The binder covers a largely acidic surface of the target, where a helix bearing aromatic and aliphatic side chains lies between loops carrying aspartates. The target is ACR (COG1399) from Prevotellaceae, possibly a single domain of the full protein.

Target sequence: MRDLKPFKIDLKALTDQVATYEFKLDDAYFEAIEAPDIQKGNLSVALSIRRIAGSFELSFHIQGFVIVTCDLCLDEMQQPIDTENKLMAKFGEEYSDDDDLIVVPEREGVLDISWFIYEFIDLSVPIKHVHAPGKCNAEMTKKLQELSATRSSLEDGEEAVNPRWAGLEKLKTIIKD

The starting design is a 70-residue minibinder: SAEMRMKYLRLYERVGREAAERGAEGRWEALRRELERLMEEAERAEGEPDDEFYKKLMKKLLRKMFAIPQ

The predicted pose of the binder on its target:
């Protein structure tokens, strides 16, 4: 879905106690929001908005897959996604999204949920993601095994610090010391 | 947990790299300093932060760097 207008929900126009929405997400959605990391996928979003004591409870159920890099063979893989998330929204004077309580300016009453959906997807991806057993790219696996054997022989089992993680090492030092 | 801390650190590095690619280094530096301050305060108060704290930091990373203000 290349057009993000459907993700703009007019909360002031909701008249029922519960309103329901469905969205389909494909590569065009990720392109339209200028996604910083995950850029491909196919997902369904079920959104339920329930009016509660002057506020709105938004319940999301997101199912499908995204494309990520397999941690073993480094080839692309489909990462299954099945996640449920909730937000609370209320009207106020200035927009705020600092917590899971979103304040929507009452003068317009519109909440754009497109980025929250991306956030839920990105944060649901497991830390380690690999193909199912036997599904890794055999040619890539062979090349990585050859490189690992060569590197291990040269380094004698010691792991070199990756330069891109230098800032992370400083954080670990602060915690430890 | 160590697993959630690693997930946060990986996201932290991804956001920093993406900020450089988008020319948003000034916003990134400001956010990075805020995140590091929050981390130091949490560790001082309770030692190792819990998973809910790391989730809060990850949400802040995504919302403050890439979400379009409404």
């Amino acid at each position: 879905m290349r057009d993000l207008k459907p993700f703009k929900i007019d909360l002031k126009a909701l008249t029922d106690q519960v309103a329901t929405y469905e969205f389909k997400l494909d590569d065009a959605y990720f392109e339209a929001i200028e996604a910083p990391d995950i850029q491909k996928g196919n997902l369904s979003v079920a959104l339920s908005i329930r009016r509660i004591a002057g506020s709105f409870e938004l319940s999301f159920h997101i199912q499908g897959f995204v494309i990520v890099t397999c941690d073993l063979c480094l080839d692309e893989m489909q990462q299954p996604i099945d996640t449920e998330n909730k937000l609370m929204a209320k009207f106020g004077e200035e927009y705020s999204d600092d917590d899971d309580l979103i304040v929507v300016p009452e003068r317009e009453g519109v909440l754009d949920i497109s980025w929250f959906i991306y956030e839920f997807i990105d944060l649901s991806v497991p830390i380690k993601h690999v193909h199912a057993p036997g599904k890794c790219n055999a040619e890539m696996t062979k090349k990585l095994q050859e490189l690992s054997a060569t590197r291990s022989s040269l380094e004698d089992g010691e792991e070199a610090v990756n330069p891109r993680w230098a800032g992370l090492e400083k954080l670990k030092t602060i915690i430890k010391d | 947990s160590a697993e959630m801390r690693m997930k946060y650190l990986r996201l932290y590095e991804r956001v920093g790299r993406e900020a450089a690619e988008r020319g948003a280094e000034g916003r990134w530096e400001a956010l990075r300093r805020e995140l590091e301050r929050l981390m130091e305060e949490a560790e001082r108060a309770e030692g190792e932060p819990d998973d809910e704290f790391y989730k809060k930091l990850m949400k802040k990373l995504l919302r403050k760097m890439f979400a379009i203000p409404q």

All structures and effects on binding here come from a computer model, and none is measured.

The binder meets the target with helix 1, helix 3 and its C-terminal loop. Each mutant carries one swap and is compared with the reference, the best design up to that point. Swaps always refer to binder residues.

R10F replaces a helix 1 arginine that lies against target I127 and hydrogen-bonds to its backbone. The swap is predicted to strengthen binding, and this mutant becomes the reference. Both F10 and binder M6 now rest on target L168, so a new nonpolar patch may outweigh the lost hydrogen bond.

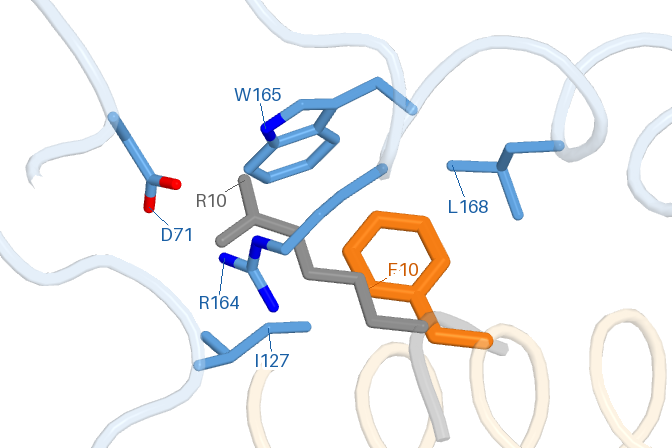
R10F, with the old side chain in gray, the new one in orange, and target residues including I127, W165 and L168 in blue. Throughout, dashed lines are the polar contacts of just the one model drawn; the text counts only contacts that most of the models share.

R63K shortens a helix 3 residue that hydrogen-bonds to the backbone of target D97 and D99, forms salt bridges with D100 and E119, and touches F116. Predicted affinity falls sharply. The model cannot place this mutant reliably. Lysine keeps the charge, which suggests that the site needs arginine's flat guanidinium group, able to donate hydrogen bonds in several directions.

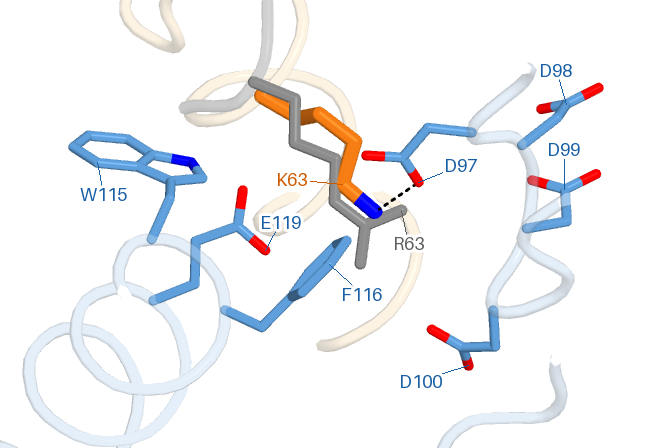
R63K beside target D97, D99, D100, F116 and E119.

K59N, one turn earlier, changes a lysine that pairs with target D100 and leans on L123. The result is a large predicted loss, with no dependable bound structure. Asparagine is shorter and neutral, and probably can neither reach the acidic loop nor offset its charge.

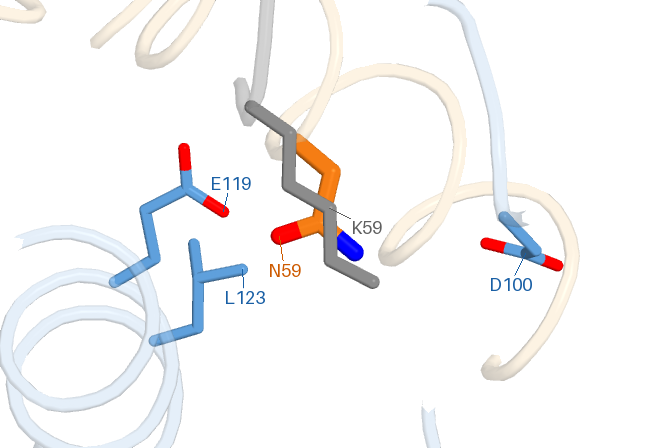
K59N with target D100, E119 and L123.

R5A trims a helix 1 arginine that only grazes target I175 and K176. It is predicted to be harmless but brings no gain, so the reference stays. A5 makes no lasting contact, and binder Q70 loses its hydrogen bond to target Y95. Position 5 appears to contribute little to the interface.

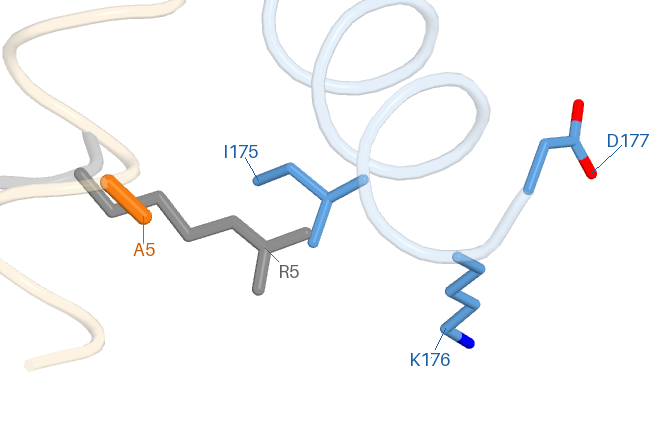
R5A near target I175, K176 and D177.

R14V removes a helix 1 arginine that forms a salt bridge with target D37 and a hydrogen bond to the backbone of P36. Predicted affinity rises, and the reference is now R10F/R14V. V14 sits against target D37, while binder E18 meets target P36 and binder R22 bonds to the backbone of target E34. Binder R63 loses its bridge to target D100, and binder Q70 its hydrogen bond to target Y95. A compact nonpolar side chain may let helix 1 settle better against the loop around target P36.

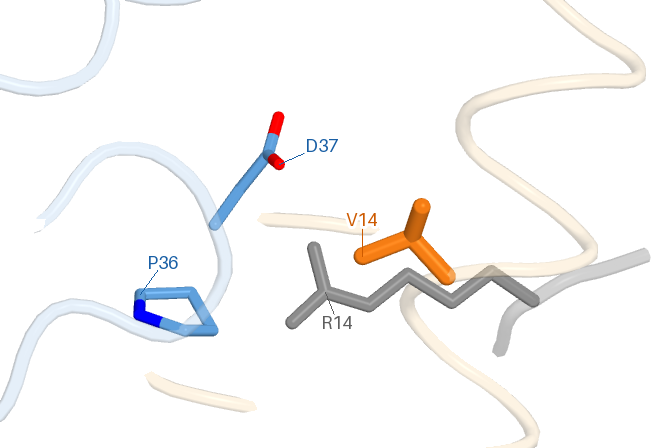
R14V next to target P36 and D37.

R63I replaces the arginine that holds the backbone of target D97 and D99, touches F116 and pairs with E119. By the model, this mutant is far less likely to bind, and no convincing complex emerges. Isoleucine offers neither charge nor side-chain hydrogen bonds. Together with R63K, this points to a specific need for arginine.

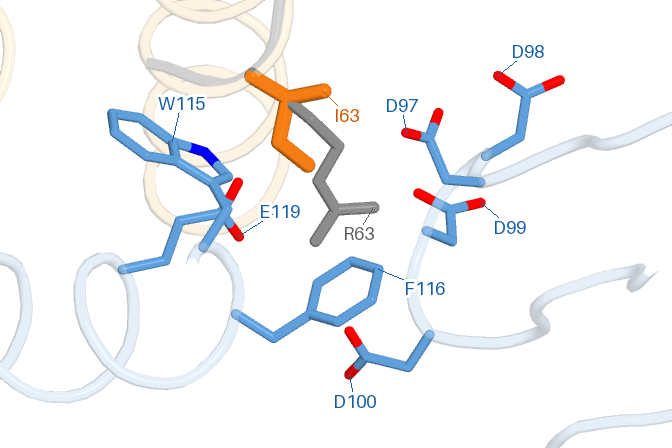
R63I overlaid on the reference pose, with target D97, D99, F116 and E119.

F66E changes the helix 3 phenylalanine that lies against target P36 and W115. The swap is predicted to be very harmful. The binder's position becomes uncertain, plausibly because a ring suited to these nonpolar neighbours gives way to a negative charge on an already acidic surface.

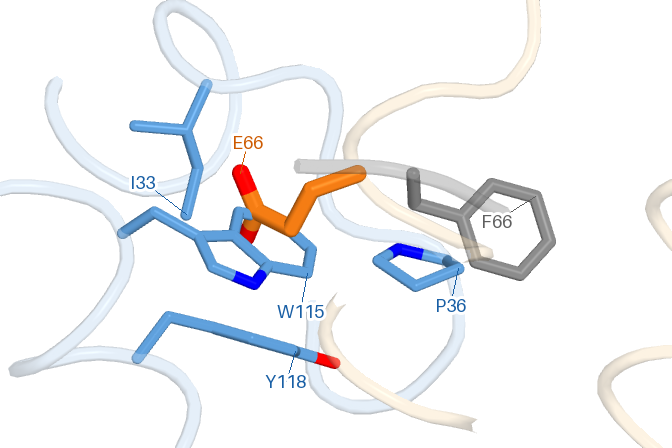
F66E overlaid on the reference pose, with target I33, P36, W115 and Y118.

Q70R alters the binder's last residue, which touches target Y95 and D112 and hydrogen-bonds to the D112 backbone. It is predicted to weaken binding and is not kept. R70 finds no stable partner, and binder I68 leaves target I33. New contacts of binder E13, K59 and R63 with target L168, E119 and D100, respectively, do not compensate. Glutamine's smaller amide probably holds the tail in place better.

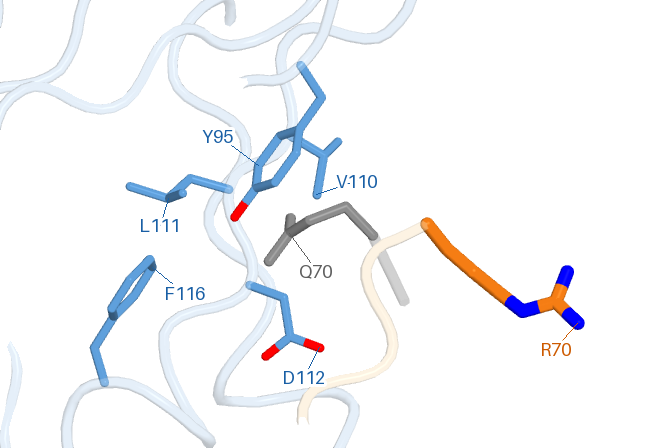
Q70R with target Y95, V110, L111 and D112.

L62Y enlarges a helix 3 leucine seated on target E119, D122 and L123. Predicted affinity falls. Y62 adds contact with target Y118 and a hydrogen bond to D122, but binder V14 moves from target D37 to P36, and the binder's tail lets go of target I33 and Y95. The ring seems to gain local contacts at the expense of fit elsewhere.

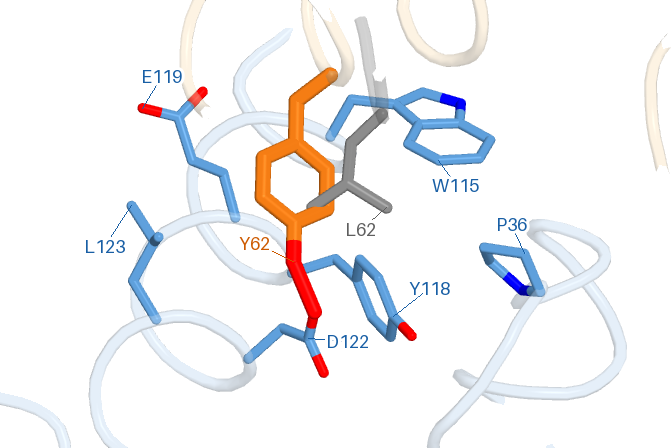
L62Y against target Y118, E119, D122 and L123.

F10R restores the starting arginine in place of a phenylalanine that now touches target I127, R164, W165 and L168. This is a predicted gain, and the new reference differs from the start only by R14V. R10 touches target I127 and forms salt bridges with D37 and D122, although the like charge of target R164 is close and binder L62 loses target L123.

The two opposite comparisons at position 10 differ only in the residue at binder position 14. A likely explanation is that R14 occupies target D37, whereas V14 leaves that carboxylate available to R10. The value of a side chain can depend on its neighbour one helical turn away.

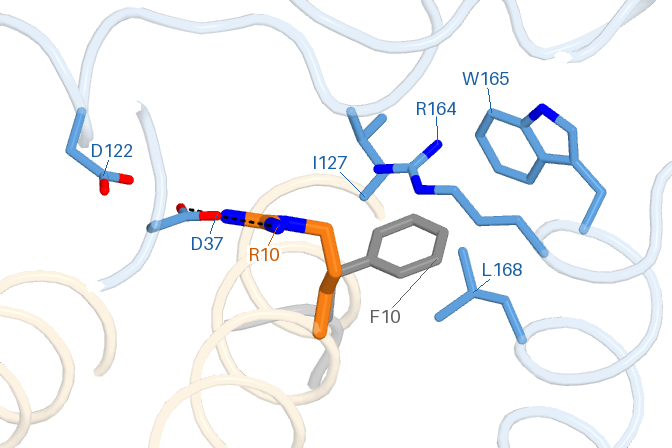
F10R among target D37, D122, I127, R164 and L168.

L62K puts lysine where leucine now touches target W115, E119 and D122. It is predicted to weaken binding greatly, and the model finds no trustworthy arrangement of the two chains. Despite the nearby acids, this site probably presents mostly the carbon portions of its side chains, where burying a charge is costly.

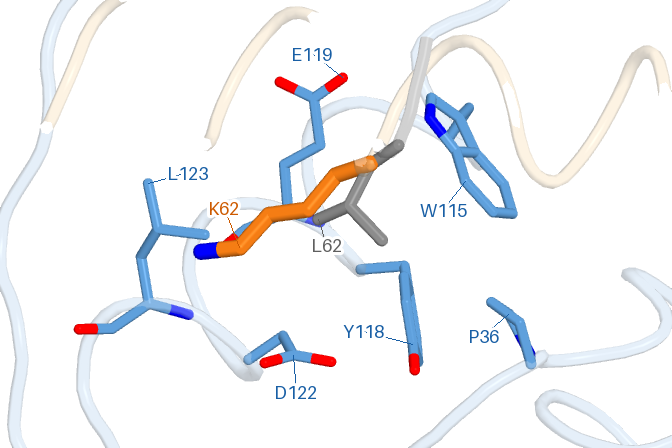
L62K overlaid on the reference pose, with target W115, E119 and D122.

A67R lengthens a residue in the C-terminal loop that rests on target W115. By the model, the mutant is less likely to bind. R67 keeps that contact, hydrogen-bonds to target Y95 and pairs with D97, and helix 3 gains contacts too. However, binder Q70 loses its hold on target Y95 and D112, suggesting that the arginine displaces a more useful interaction.

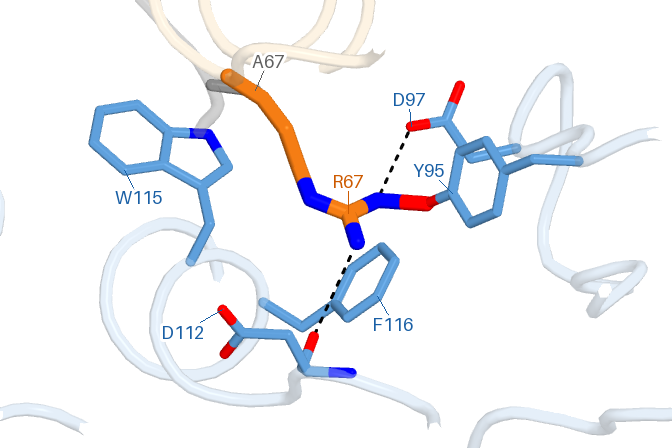
A67R with target Y95, D97, D112 and W115.

E3F replaces a glutamate near the start of helix 1 that touches target I127. The outcome is a predicted loss. F3 still meets I127, but binder M6 and R10 no longer do, so the ring may crowd its neighbours off the same small patch.

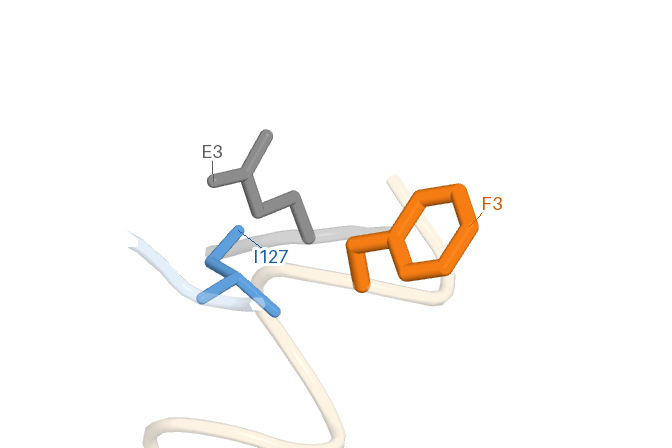
E3F beside target I127.

K7D reverses the charge of a helix 1 lysine that hydrogen-bonds to the backbone of target L123 and V125 and lies along I127. Predicted affinity drops steeply. D7 retains only the I127 contact, while binder L62 regains target L123. The likely cause is that aspartate cannot donate hydrogen bonds to backbone carbonyls as lysine does.

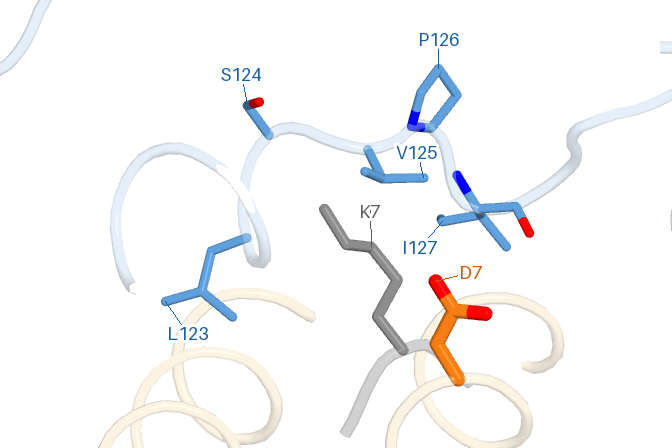
K7D with target L123, V125 and I127.

I68P changes a residue in the C-terminal loop that only brushes target L4 and I33. The swap is predicted to be helpful, making R14V/I68P the reference. P68 lies against target W115, and binder L62 gains contact with target Y118. Proline fits well against aromatic rings and restricts the backbone, and either effect could steady the tail.

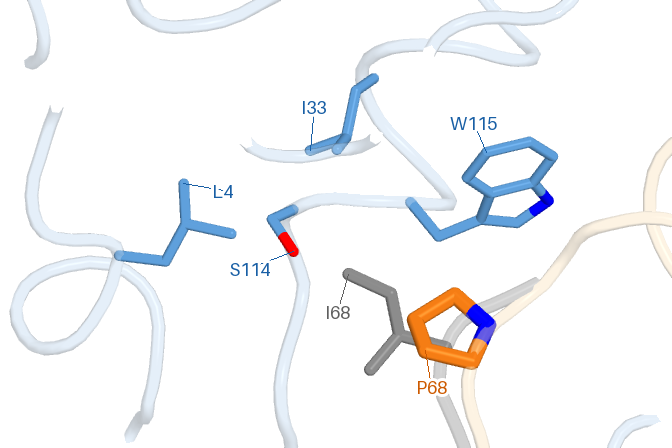
I68P near target L4, I33, S114 and W115.

V14N puts a polar amide in place of the valine touching target D37. The predicted loss is large. N14 has no consistent contact, and the binder shifts: its R10 loses the bridges to target D37 and D122, and its L11 leaves D37. Binder L62 and K64 pick up target L123 and D98, respectively. Being shorter than arginine thus seems insufficient, and valine's nonpolar surface probably helps seat helix 1.

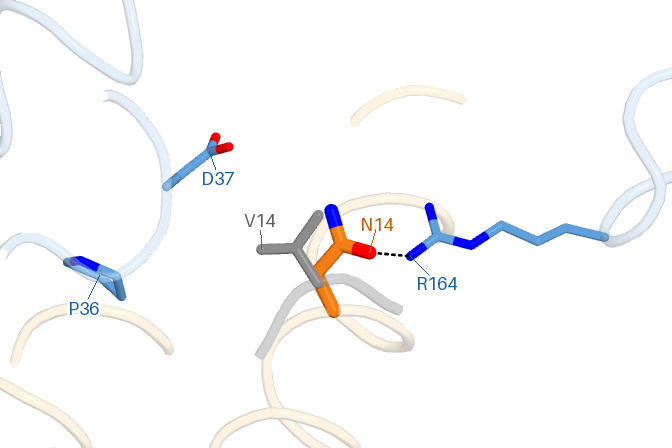
V14N with target P36, D37 and R164.

L62F places an aromatic ring where leucine contacts target Y118, E119 and D122. The model makes this mutant much less likely to bind. F62 also reaches target W115 and L123, and binder K64 pairs with target D98. Yet binder R10 loses its bridge to target D122, and binder L11 and K56 lose target D37 and D99, respectively. As with tyrosine, extra bulk appears to disturb the surrounding interface.

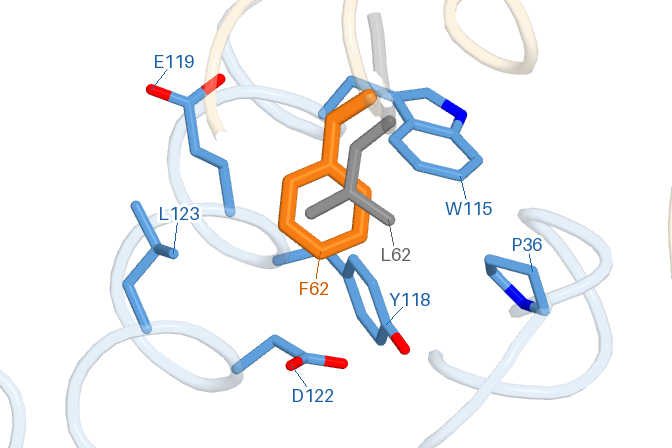
L62F against target W115, Y118, E119, D122 and L123.

F66Y adds a hydroxyl to the ring that touches target P36 and W115. It is predicted to weaken binding severely. Y66 keeps both neighbours, but the binder moves, losing the R10 salt bridges and the contact of its L11 with target D37, while its R63 and K64 gain bridges to target D100 and D98. Making room for the hydroxyl may pull helix 1 out of position.

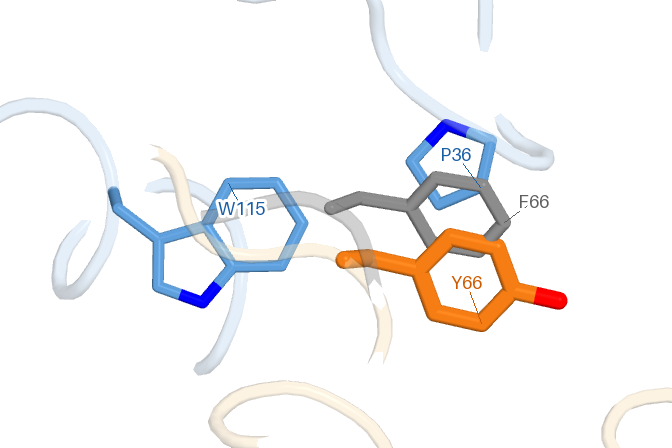
F66Y beside target P36 and W115.

The best design of the series is R14V/I68P. Its predicted binding is far better than that of the start, and its interface is modelled with confidence.

Final sequence: SAEMRMKYLRLYEVVGREAAERGAEGRWEALRRELERLMEEAERAEGEPDDEFYKKLMKKLLRKMFAPPQ

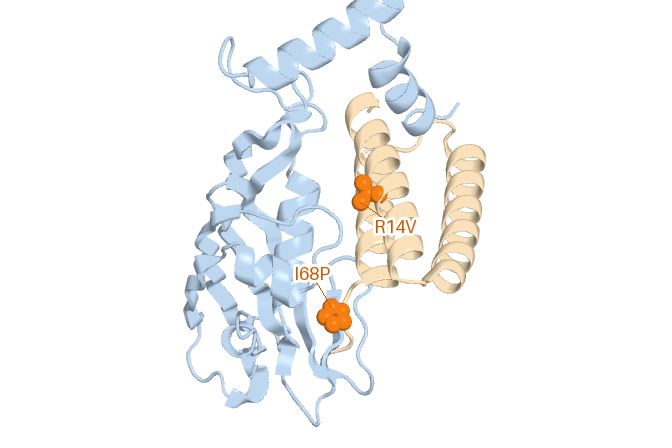
The whole final complex, with the target in pale blue, the binder in pale orange and the side chains changed by R14V/I68P as orange spheres.

Against this target, the predictions favor precisely placed positive charges around a closely fitted nonpolar centre. On binder helix 3, that means arginine at 63 for the backbone of target D97 and D99 and the charge of E119, and lysine at 59 for target D99 and D100. On helix 1, they favor lysine at 7 for the backbone of target L123 and V125, and arginine at 10 for target D37 and D122, provided that position 14 holds a compact nonpolar residue such as valine.

At the centre, the model prefers binder L62 against the target helix and binder F66 against target P36 and W115. In the tail it prefers the small A67 and rigid P68 on target W115, with Q70 reaching target Y95 and D112. Binder position 5 tolerates alanine. The predictions argue against aromatic rings at 3 or 62, lysine at 62, polar groups at 14 or 66, an acid at 7, and arginine at 67 or 70. Several of these swaps add local contacts while costing others, so each is best judged across the whole interface.